The target is a phage gp6-like head-tail connector protein from Anaeromyxobacter.

Target sequence: MATLASLTDLKGYLGITAAAEDALLSRLLTGSSDFLEKATGRTFAAEGHTGTFDGDDSRLLFPTHTPILSVTSLTVDGRTITERGSWDAEGFVVRPYYLELSSGLCFTRGLANVGLQYSAGFETVPGDVQQAVITLSALAYKERTRVGVLSNTVQGEAFSYQTLTLPQSVQSVVDAWRVLL

Starting minibinder: MKSSKYFDKSVRKLMRELYAELIEYLEAVNNNDPDAEKHMKEIIKLLRKLSKRSEFKQFKEYAERLAKNKKFPELRMDIVFRLIIKFKKLLRQ

Folding the sequences together gives this model.
Amino acid sequence: MATLASLTDLKGYLGITAAAEDALLSRLLTGSSDFLEKATGRTFAAEGHTGTFDGDDSRLLFPTHTPILSVTSLTVDGRTITERGSWDAEGFVVRPYYLELSSGLCFTRGLANVGLQYSAGFETVPGDVQQAVITLSALAYKERTRVGVLSNTVQGEAFSYQTLTLPQSVQSVVDAWRVLL
Amino acid sequence: MKSSKYFDKSVRKLMRELYAELIEYLEAVNNNDPDAEKHMKEIIKLLRKLSKRSEFKQFKEYAERLAKNKKFPELRMDIVFRLIIKFKKLLRQ
């Protein structure tokens, strides 16, 4: 599982230049990243998806997973729609949160008649999420010598983090990104 | 909740206005249109109005997250996207 913040940035935050504790710091980053994803109910990393959707006679398609990074294929009623090579060509345009068809096309009304293969997720993790992971990892590192409390909760599951008072800055990020639906 | 069974006409009108503003916001952001914030302010106002009804209380939290997080455009866009999906489903009548 990819971490939501880099080791380089964590070391910079802590003022550490040597490599002696890189393994420990990397484990803290992994634990903090996992905690944040569980606490928000989100996976931030990009991945591939295949889905079908119902046409609605509009020019916009809002796929299940966003932000959209790239589209492998788009079909409407079995007919392939090509990504536009230029702003004036016929086809689709990839926007981060939807696909838009050129004015001569539409997602014809139908049931499961739109097929989409795409990649979606954050190519660059949002800055507030990155900082929250760095802050939490730094806290865990600072408290690493407290036997029983910190080493168990830092190395433990999201349950352990949920029983601790988080820094307000981390809690604010969790609250802002938490899935409500 | 089966959305189609419980919506009176005033609620549906409010939802249509809100959906239209959400789409306008997306288009304004895509075009670097300075009117994007105007649309965002209207979205927040409409969400607060809708949330006064007990069955829609959850939308107050969305309104406040949008208001608080002007400096975090990725978060605002994620919220706008989720609202679009929700209202598209609710308005399927």

All structures and binding changes here are computed from predicted interfaces, not measured.

The first variant, E74D+I85L, is predicted to improve binding. Both sites lie in the binder's helix 4. Glu74 only grazes the target's Tyr97 and Trp177, whereas the shorter Asp74 settles against the target's Phe122. Leu85, meanwhile, makes less contact with the target's Phe62 than Ile85 did. The better fit at 74 is a plausible source of the gain, though the mutations are not tested separately. This variant becomes the template.

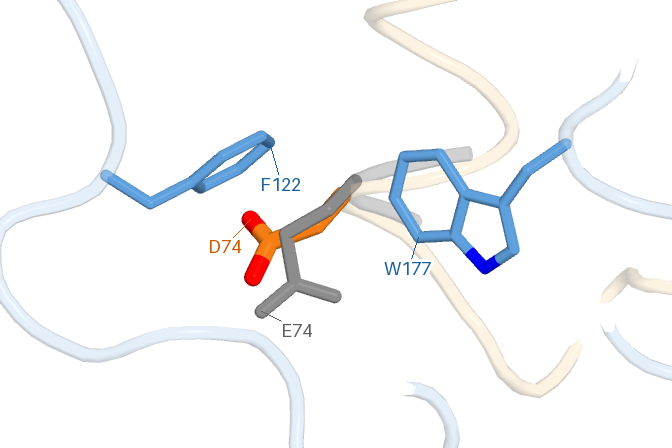
E74D beside the target's Phe122 and Trp177, with the old side chain in gray, the new one in orange and target residues in blue. In every panel, a dashed line is a polar contact in that particular model; the discussion ignores those that don't recur across predictions.

E27H+L75K underperforms in silico. In helix 1, His27 remains as peripheral as Glu27. In helix 4, Leu75 rests on the target's Ala176 and Trp177; Lys75 keeps the tryptophan contact and forms a salt bridge with the target's Asp128, but leaves Ala176. The binder's Asp78 also loses touch with Trp177. A new charge pair may be poor compensation for disturbed hydrophobic packing, and the template stays as it is.

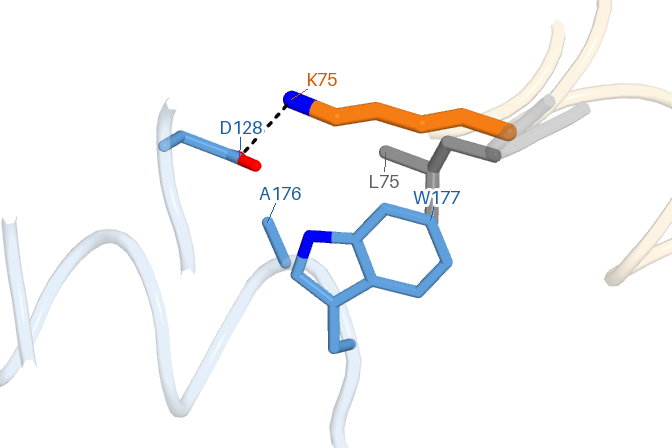
L75K with the target's Asp128, Ala176 and Trp177.

L83I, in helix 4, is predicted to stabilize the complex. Neither leucine nor isoleucine here makes steady contact with the target, so direct contacts do not explain the gain. The binder's Lys88 now lies against the target's Phe62, which may reflect a small shift in how the helix sits. Ile83 joins the template.

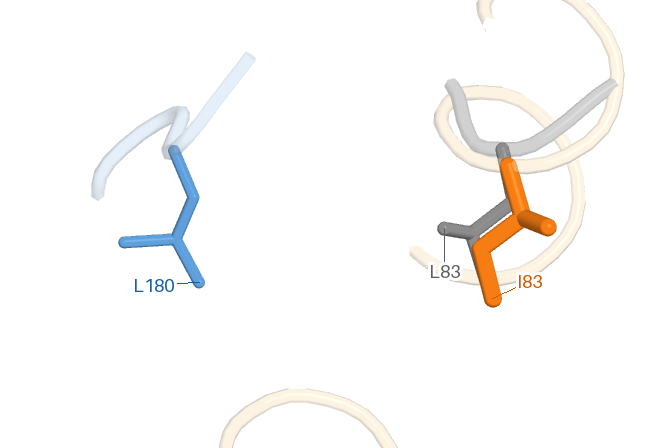
L83I, shown with the target's Leu180.

Y62S is predicted to impair binding and is dropped. From helix 3, Tyr62 lies against the target's Leu180 and hydrogen bonds to its backbone. Serine keeps a hydroxyl but lacks the ring and its reach, and only brushes the target's Leu180 and Leu181. The binder's Gln58 loses its hold on Leu180 too. The target's hydrophobic C-terminal tail appears to need a large side chain here.

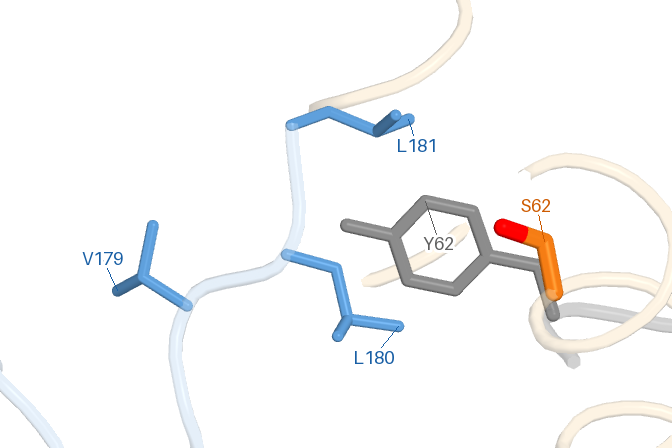
Y62S next to the target's Val179, Leu180 and Leu181.

With D78R, the design underperforms severely in silico. Asp78, in helix 4, forms a salt bridge with the target's Arg42 and sits against its Trp177. The variant cannot be docked reliably, so its contacts are unknown. A likely explanation is that a long, positive side chain both crowds this site and repels Arg42. The template keeps Asp78.

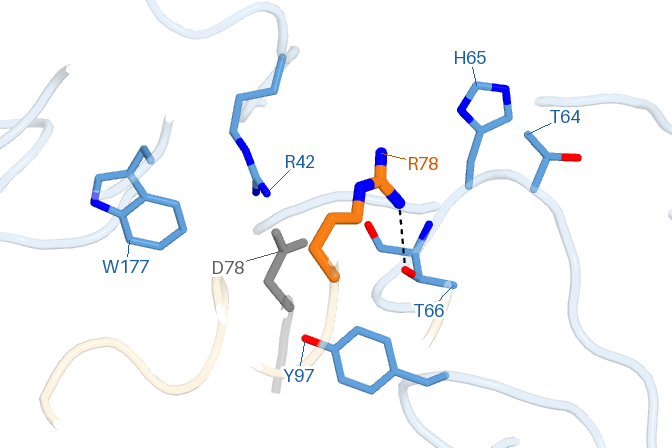
D78R among the target's Arg42, Thr66, Tyr97 and Trp177.

E61Q+D78T is predicted to destabilize the complex greatly. In the template, Glu61 of helix 3 pairs with the target's Arg178 and touches its Leu180, while Asp78 pairs with its Arg42. The mutations neutralize both acids, and no dependable binding mode emerges. Losing these charges together may be more than this template tolerates, but neither mutation can be blamed individually. Both are discarded.

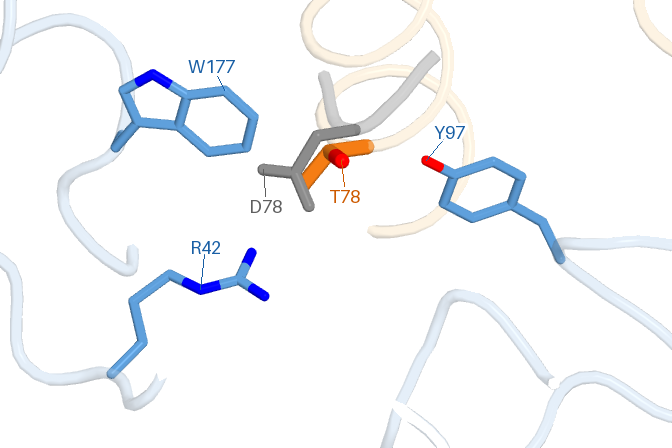
D78T with the target's Arg42, Tyr97 and Trp177.

For D74S+L75A, the model predicts heavily impaired binding. Ser74 trades the target's Phe122 for its Trp177, and Ala75 still meets the target's Ala176 and Trp177, though with much less nonpolar surface than leucine. The binder's Asn69 and Phe72 gain contacts, but its Gln58 and Glu61 leave the target's Leu180, and the salt bridge from Glu61 to the target's Arg178 breaks. Trimming the start of helix 4 may tilt the binder away from the tail. The template is unchanged.

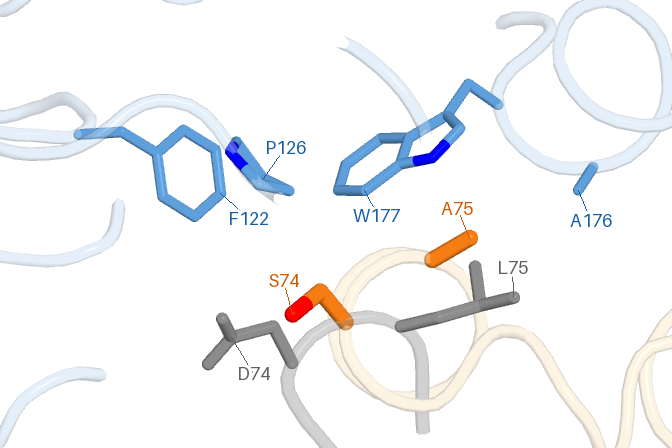
D74S+L75A with the target's Phe122, Pro126, Ala176 and Trp177.

R65L+K86I leaves predicted binding essentially unchanged. Arg65, in helix 3, hydrogen bonds to the backbone of the target's Asp175, Ala176 and Arg178 and touches its Leu180, but also brings a positive charge near Arg178. Leu65 keeps only a contact with Ala176. In helix 4, Ile86 meets the target's Leu181 more fully than lysine did. Better packing and less repulsion may offset the lost hydrogen bonds. Without a gain, neither mutation is kept.

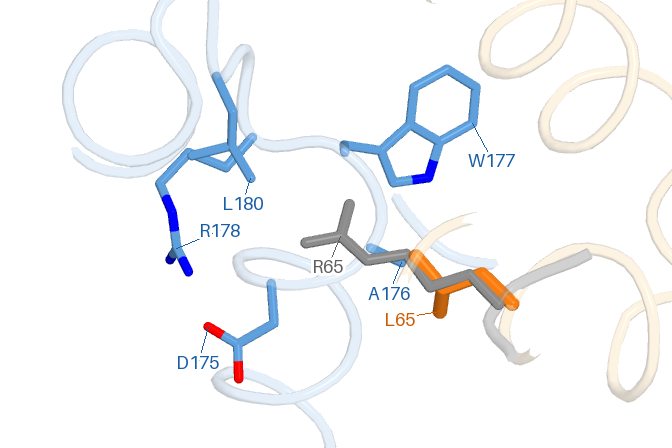
R65L beside the target's Asp175, Ala176, Arg178 and Leu180.

Q58I+F72N outperforms the template in silico. In helix 3, Ile58 gives up glutamine's hydrogen bond to the backbone of the target's Leu180 but stays against Leu180 and Leu181, now with a wholly nonpolar side chain. In the loop before helix 4, Phe72 has no steady partner, whereas Asn72 hydrogen bonds to the target's Asp128. The binder's Asp74 also picks up the target's Pro126 and Trp177. Each mutation suits its surroundings, so either could contribute, and both are carried forward.

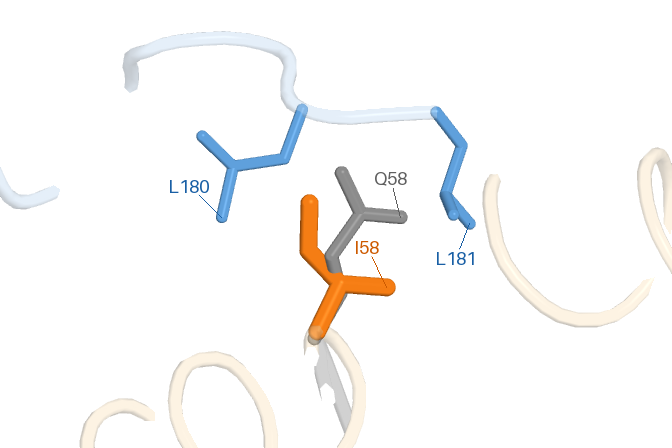
Q58I against the target's Leu180 and Leu181.

I23A+D78Q+L85F is predicted to impair binding drastically. Ile23 of helix 1 and Leu85 of helix 4 both contact the target's Phe62, and the variant shrinks one while enlarging the other. It also replaces Asp78, the partner of the target's Arg42, with a longer, neutral side chain. The model finds no trustworthy placement for the binder, leaving the cause unresolved among these changes. None is retained.

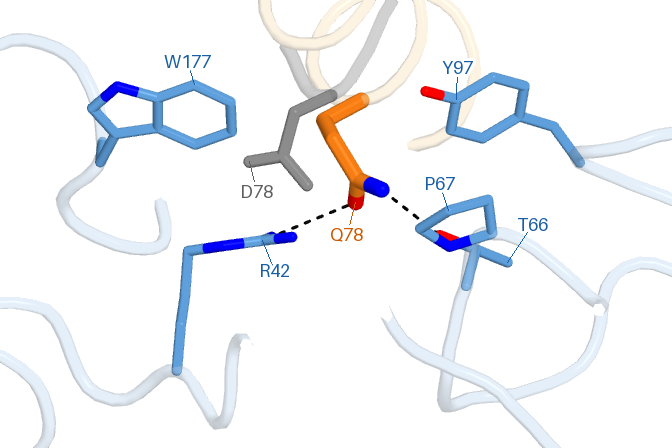
D78Q near the target's Arg42, Thr66, Tyr97 and Trp177.

E27D+R65H is predicted to destabilize the complex. Asp27 is only loosely in touch with the target's Arg95 and Tyr98, and the binder's nearby Asn30 loses its hydrogen bond to Tyr98. His65 keeps the contact and backbone hydrogen bond with the target's Ala176 but gives up arginine's other interactions. Since losing those was tolerated in R65L+K86I, the disturbance in helix 1 may matter, as may the weaker grip of the binder's Ile58 and Tyr62 on the tail. The template stands.

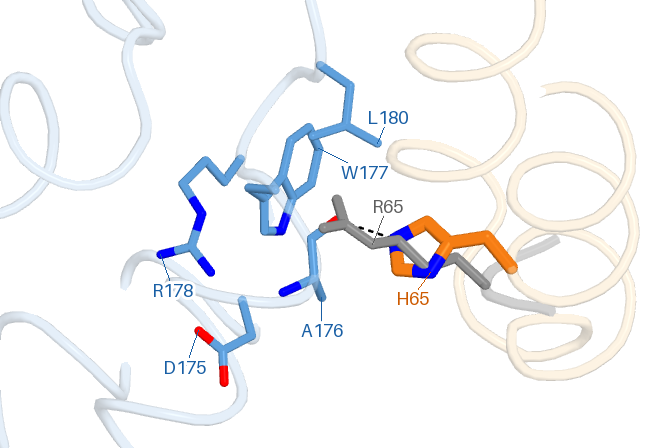
R65H with the target's Asp175, Ala176, Arg178 and Leu180.

In silico, E27D+N72L underperforms the template and is set aside. Asp27 again only skims the target's Tyr98, and Leu72 cannot form asparagine's hydrogen bond to the target's Asp128. Contacts made by the binder's Tyr62, Asp74 and Leu85 also thin out. The result fits a preference for a polar group at 72, but E27D is shared with the previous variant and could account for some or all of the loss.

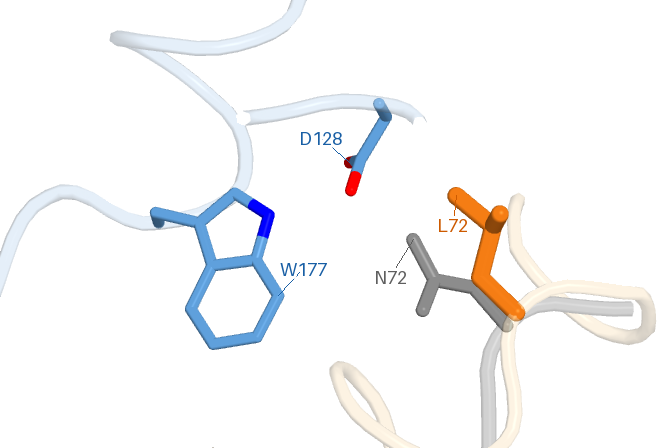
N72L near the target's Asp128 and Trp177.

E27V+N30A+F81H is predicted to improve binding. Val27 lies against the target's Tyr98, which glutamate hardly reached, and Ala30 replaces a hydrogen bond to that residue with a nonpolar contact. The binder's Leu26 gains the target's Phe62 and Tyr97. In helix 4, His81 gives up phenylalanine's contact with Phe62 but stays against the target's Thr66 and Tyr97, adding hydrogen bonds to Thr66 and the backbone of the target's Pro63. Helix 1 thus seems better matched to an aromatic surface, and position 81 to a partly polar one. The three enter the template together, their individual shares unknown.

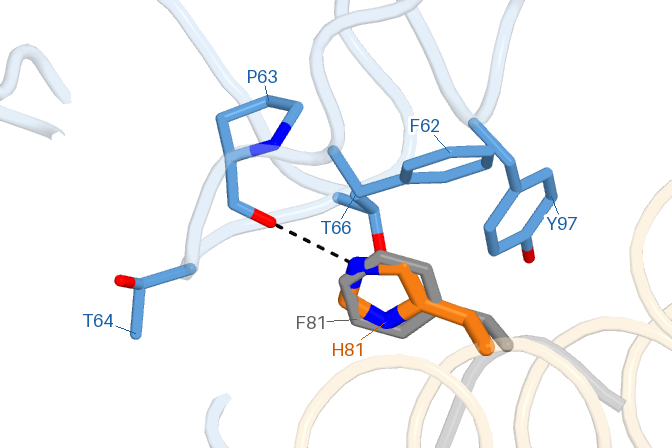
F81H among the target's Phe62, Pro63, Thr64, Thr66 and Tyr97.

R65I+D78T performs on a par with the template in silico. Ile65 touches the target's Ala176 without arginine's backbone hydrogen bonds. Thr78 loses the salt bridge to the target's Arg42, but stays against its Trp177 and hydrogen bonds to its Tyr97. The binder's Tyr62 also loses its hydrogen bonds to the tail. These polar interactions appear replaceable in this setting, though the exchange brings no benefit and is not adopted.

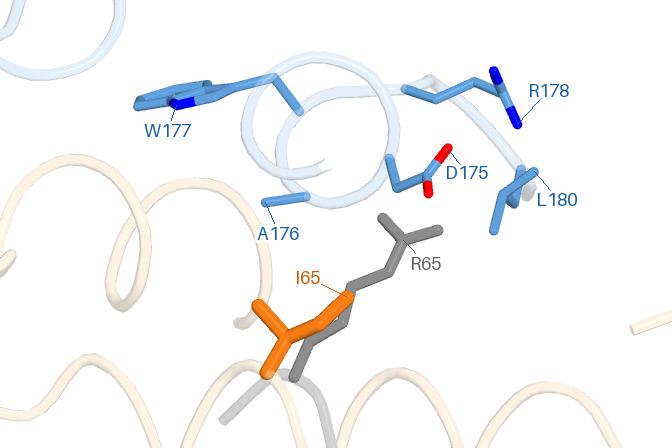
R65I beside the target's Asp175, Ala176, Arg178 and Leu180.

The model predicts that R65I+D74A+R82E strongly destabilizes the complex. Ile65 again contacts only the target's Ala176. Ala74 keeps the target's Phe122 and gains a backbone hydrogen bond to its Tyr97, but loses its Pro126. In helix 4, Glu82 turns arginine's repulsion with the target's Arg42 into a salt bridge, while giving up the target's Val179. The binder's Val27 also leaves the target's Tyr98. As R65I was just tolerated, suspicion falls on the other two mutations, although the contacts do not readily explain so large a loss. The variant is dropped.

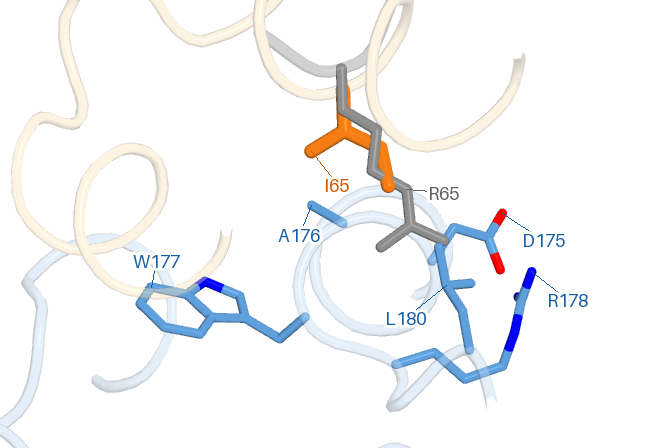
R65I with the target's Asp175, Ala176, Trp177, Arg178 and Leu180.

D78T alone has no appreciable effect on predicted binding. Threonine keeps aspartate's contact with the target's Trp177 and forfeits the salt bridge to its Arg42, while the binder's Arg82 no longer sits close to that like charge. The salt bridge is therefore dispensable in this template. The earlier collapse of E61Q+D78T may reflect E61Q, the combination or the older template. Asp78 stays.

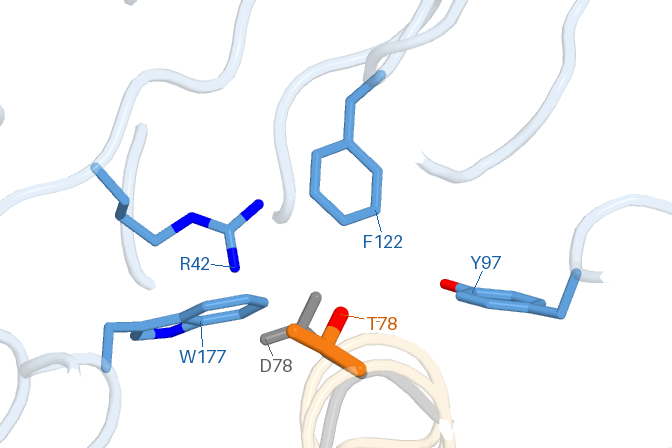
D78T near the target's Arg42, Tyr97, Phe122 and Trp177.

Y62D+K88E falls far below the template in silico. Tyr62 covers the target's Leu180 and Leu181 and hydrogen bonds to their backbone, whereas the short, charged Asp62 scarcely reaches Leu180. In helix 4, Glu88 reverses the charge that paired with the target's Asp56, and the binder's Arg92 takes over that salt bridge. The loss at 62 echoes Y62S, and the charge reversal may add to it. Neither is kept.

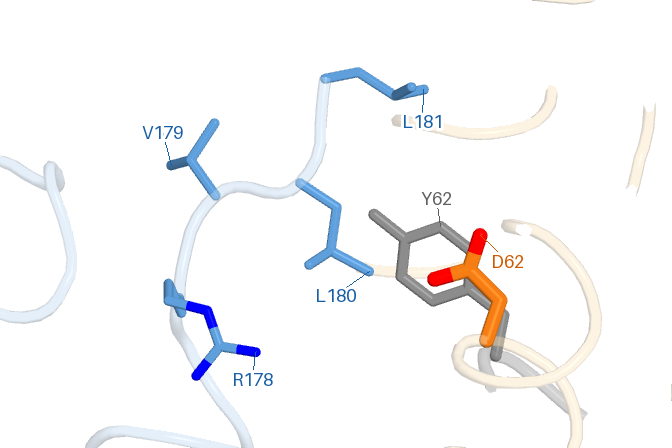
Y62D beside the target's Arg178, Val179, Leu180 and Leu181.

The best design overall carries E27V+N30A+Q58I+F72N+E74D+F81H+L83I+I85L. It far outperforms the starting minibinder in silico, and its interface is predicted with confidence.

Final sequence: MKSSKYFDKSVRKLMRELYAELIEYLVAVANNDPDAEKHMKEIIKLLRKLSKRSEFKIFKEYAERLAKNKKNPDLRMDIVHRIILKFKKLLRQ

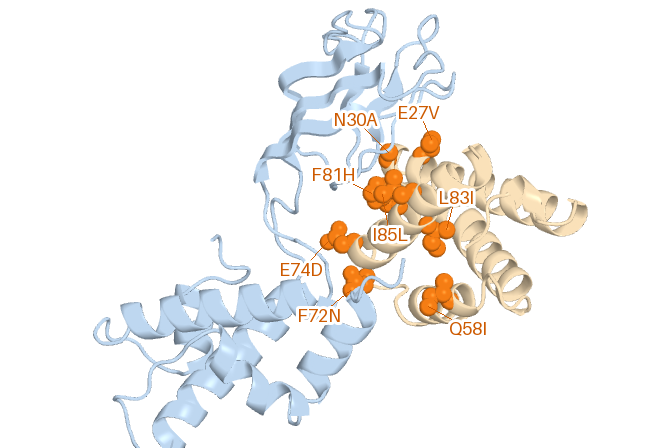
The final complex, with the target in pale blue, the binder in pale orange and side chains that differ from the start as orange spheres.

The predictions favor a binder that covers the target's aromatic surface and its C-terminal end together. Nonpolar side chains at binder positions 23, 26, 27, 30, 77, 84 and 85 meet the target's Phe62, Tyr97 and Tyr98, while His81 offers both a ring and hydrogen bonds to the target's Pro63 backbone and Thr66. The target's Leu180 and Leu181 favor a large side chain at 62, with tyrosine the best of those tried, supported by Ile58. Binder Leu75 covers the target's Ala176 and Trp177, with Asp74 alongside against the target's Phe122 and Pro126.

Around these patches, the favored design pairs Asn72 with the target's Asp128, and Lys88 and Arg92 with its Asp56 and Asp54. Position 78 accepts a compact aspartate or, in the final design, threonine. Position 65 can tolerate an aliphatic replacement for arginine, and isoleucine is preferred to leucine at 83 despite lying outside the interface.

The predictions argue most directly against a small side chain at 62 and arginine at 78. On the weaker evidence of combined mutations, they also disfavor trimming 74 or 75, lysine at 75, aspartate at 27, leucine at 72 and acids at 82 or 88. For this target, they favor preserving close packing over trading it for a new salt bridge.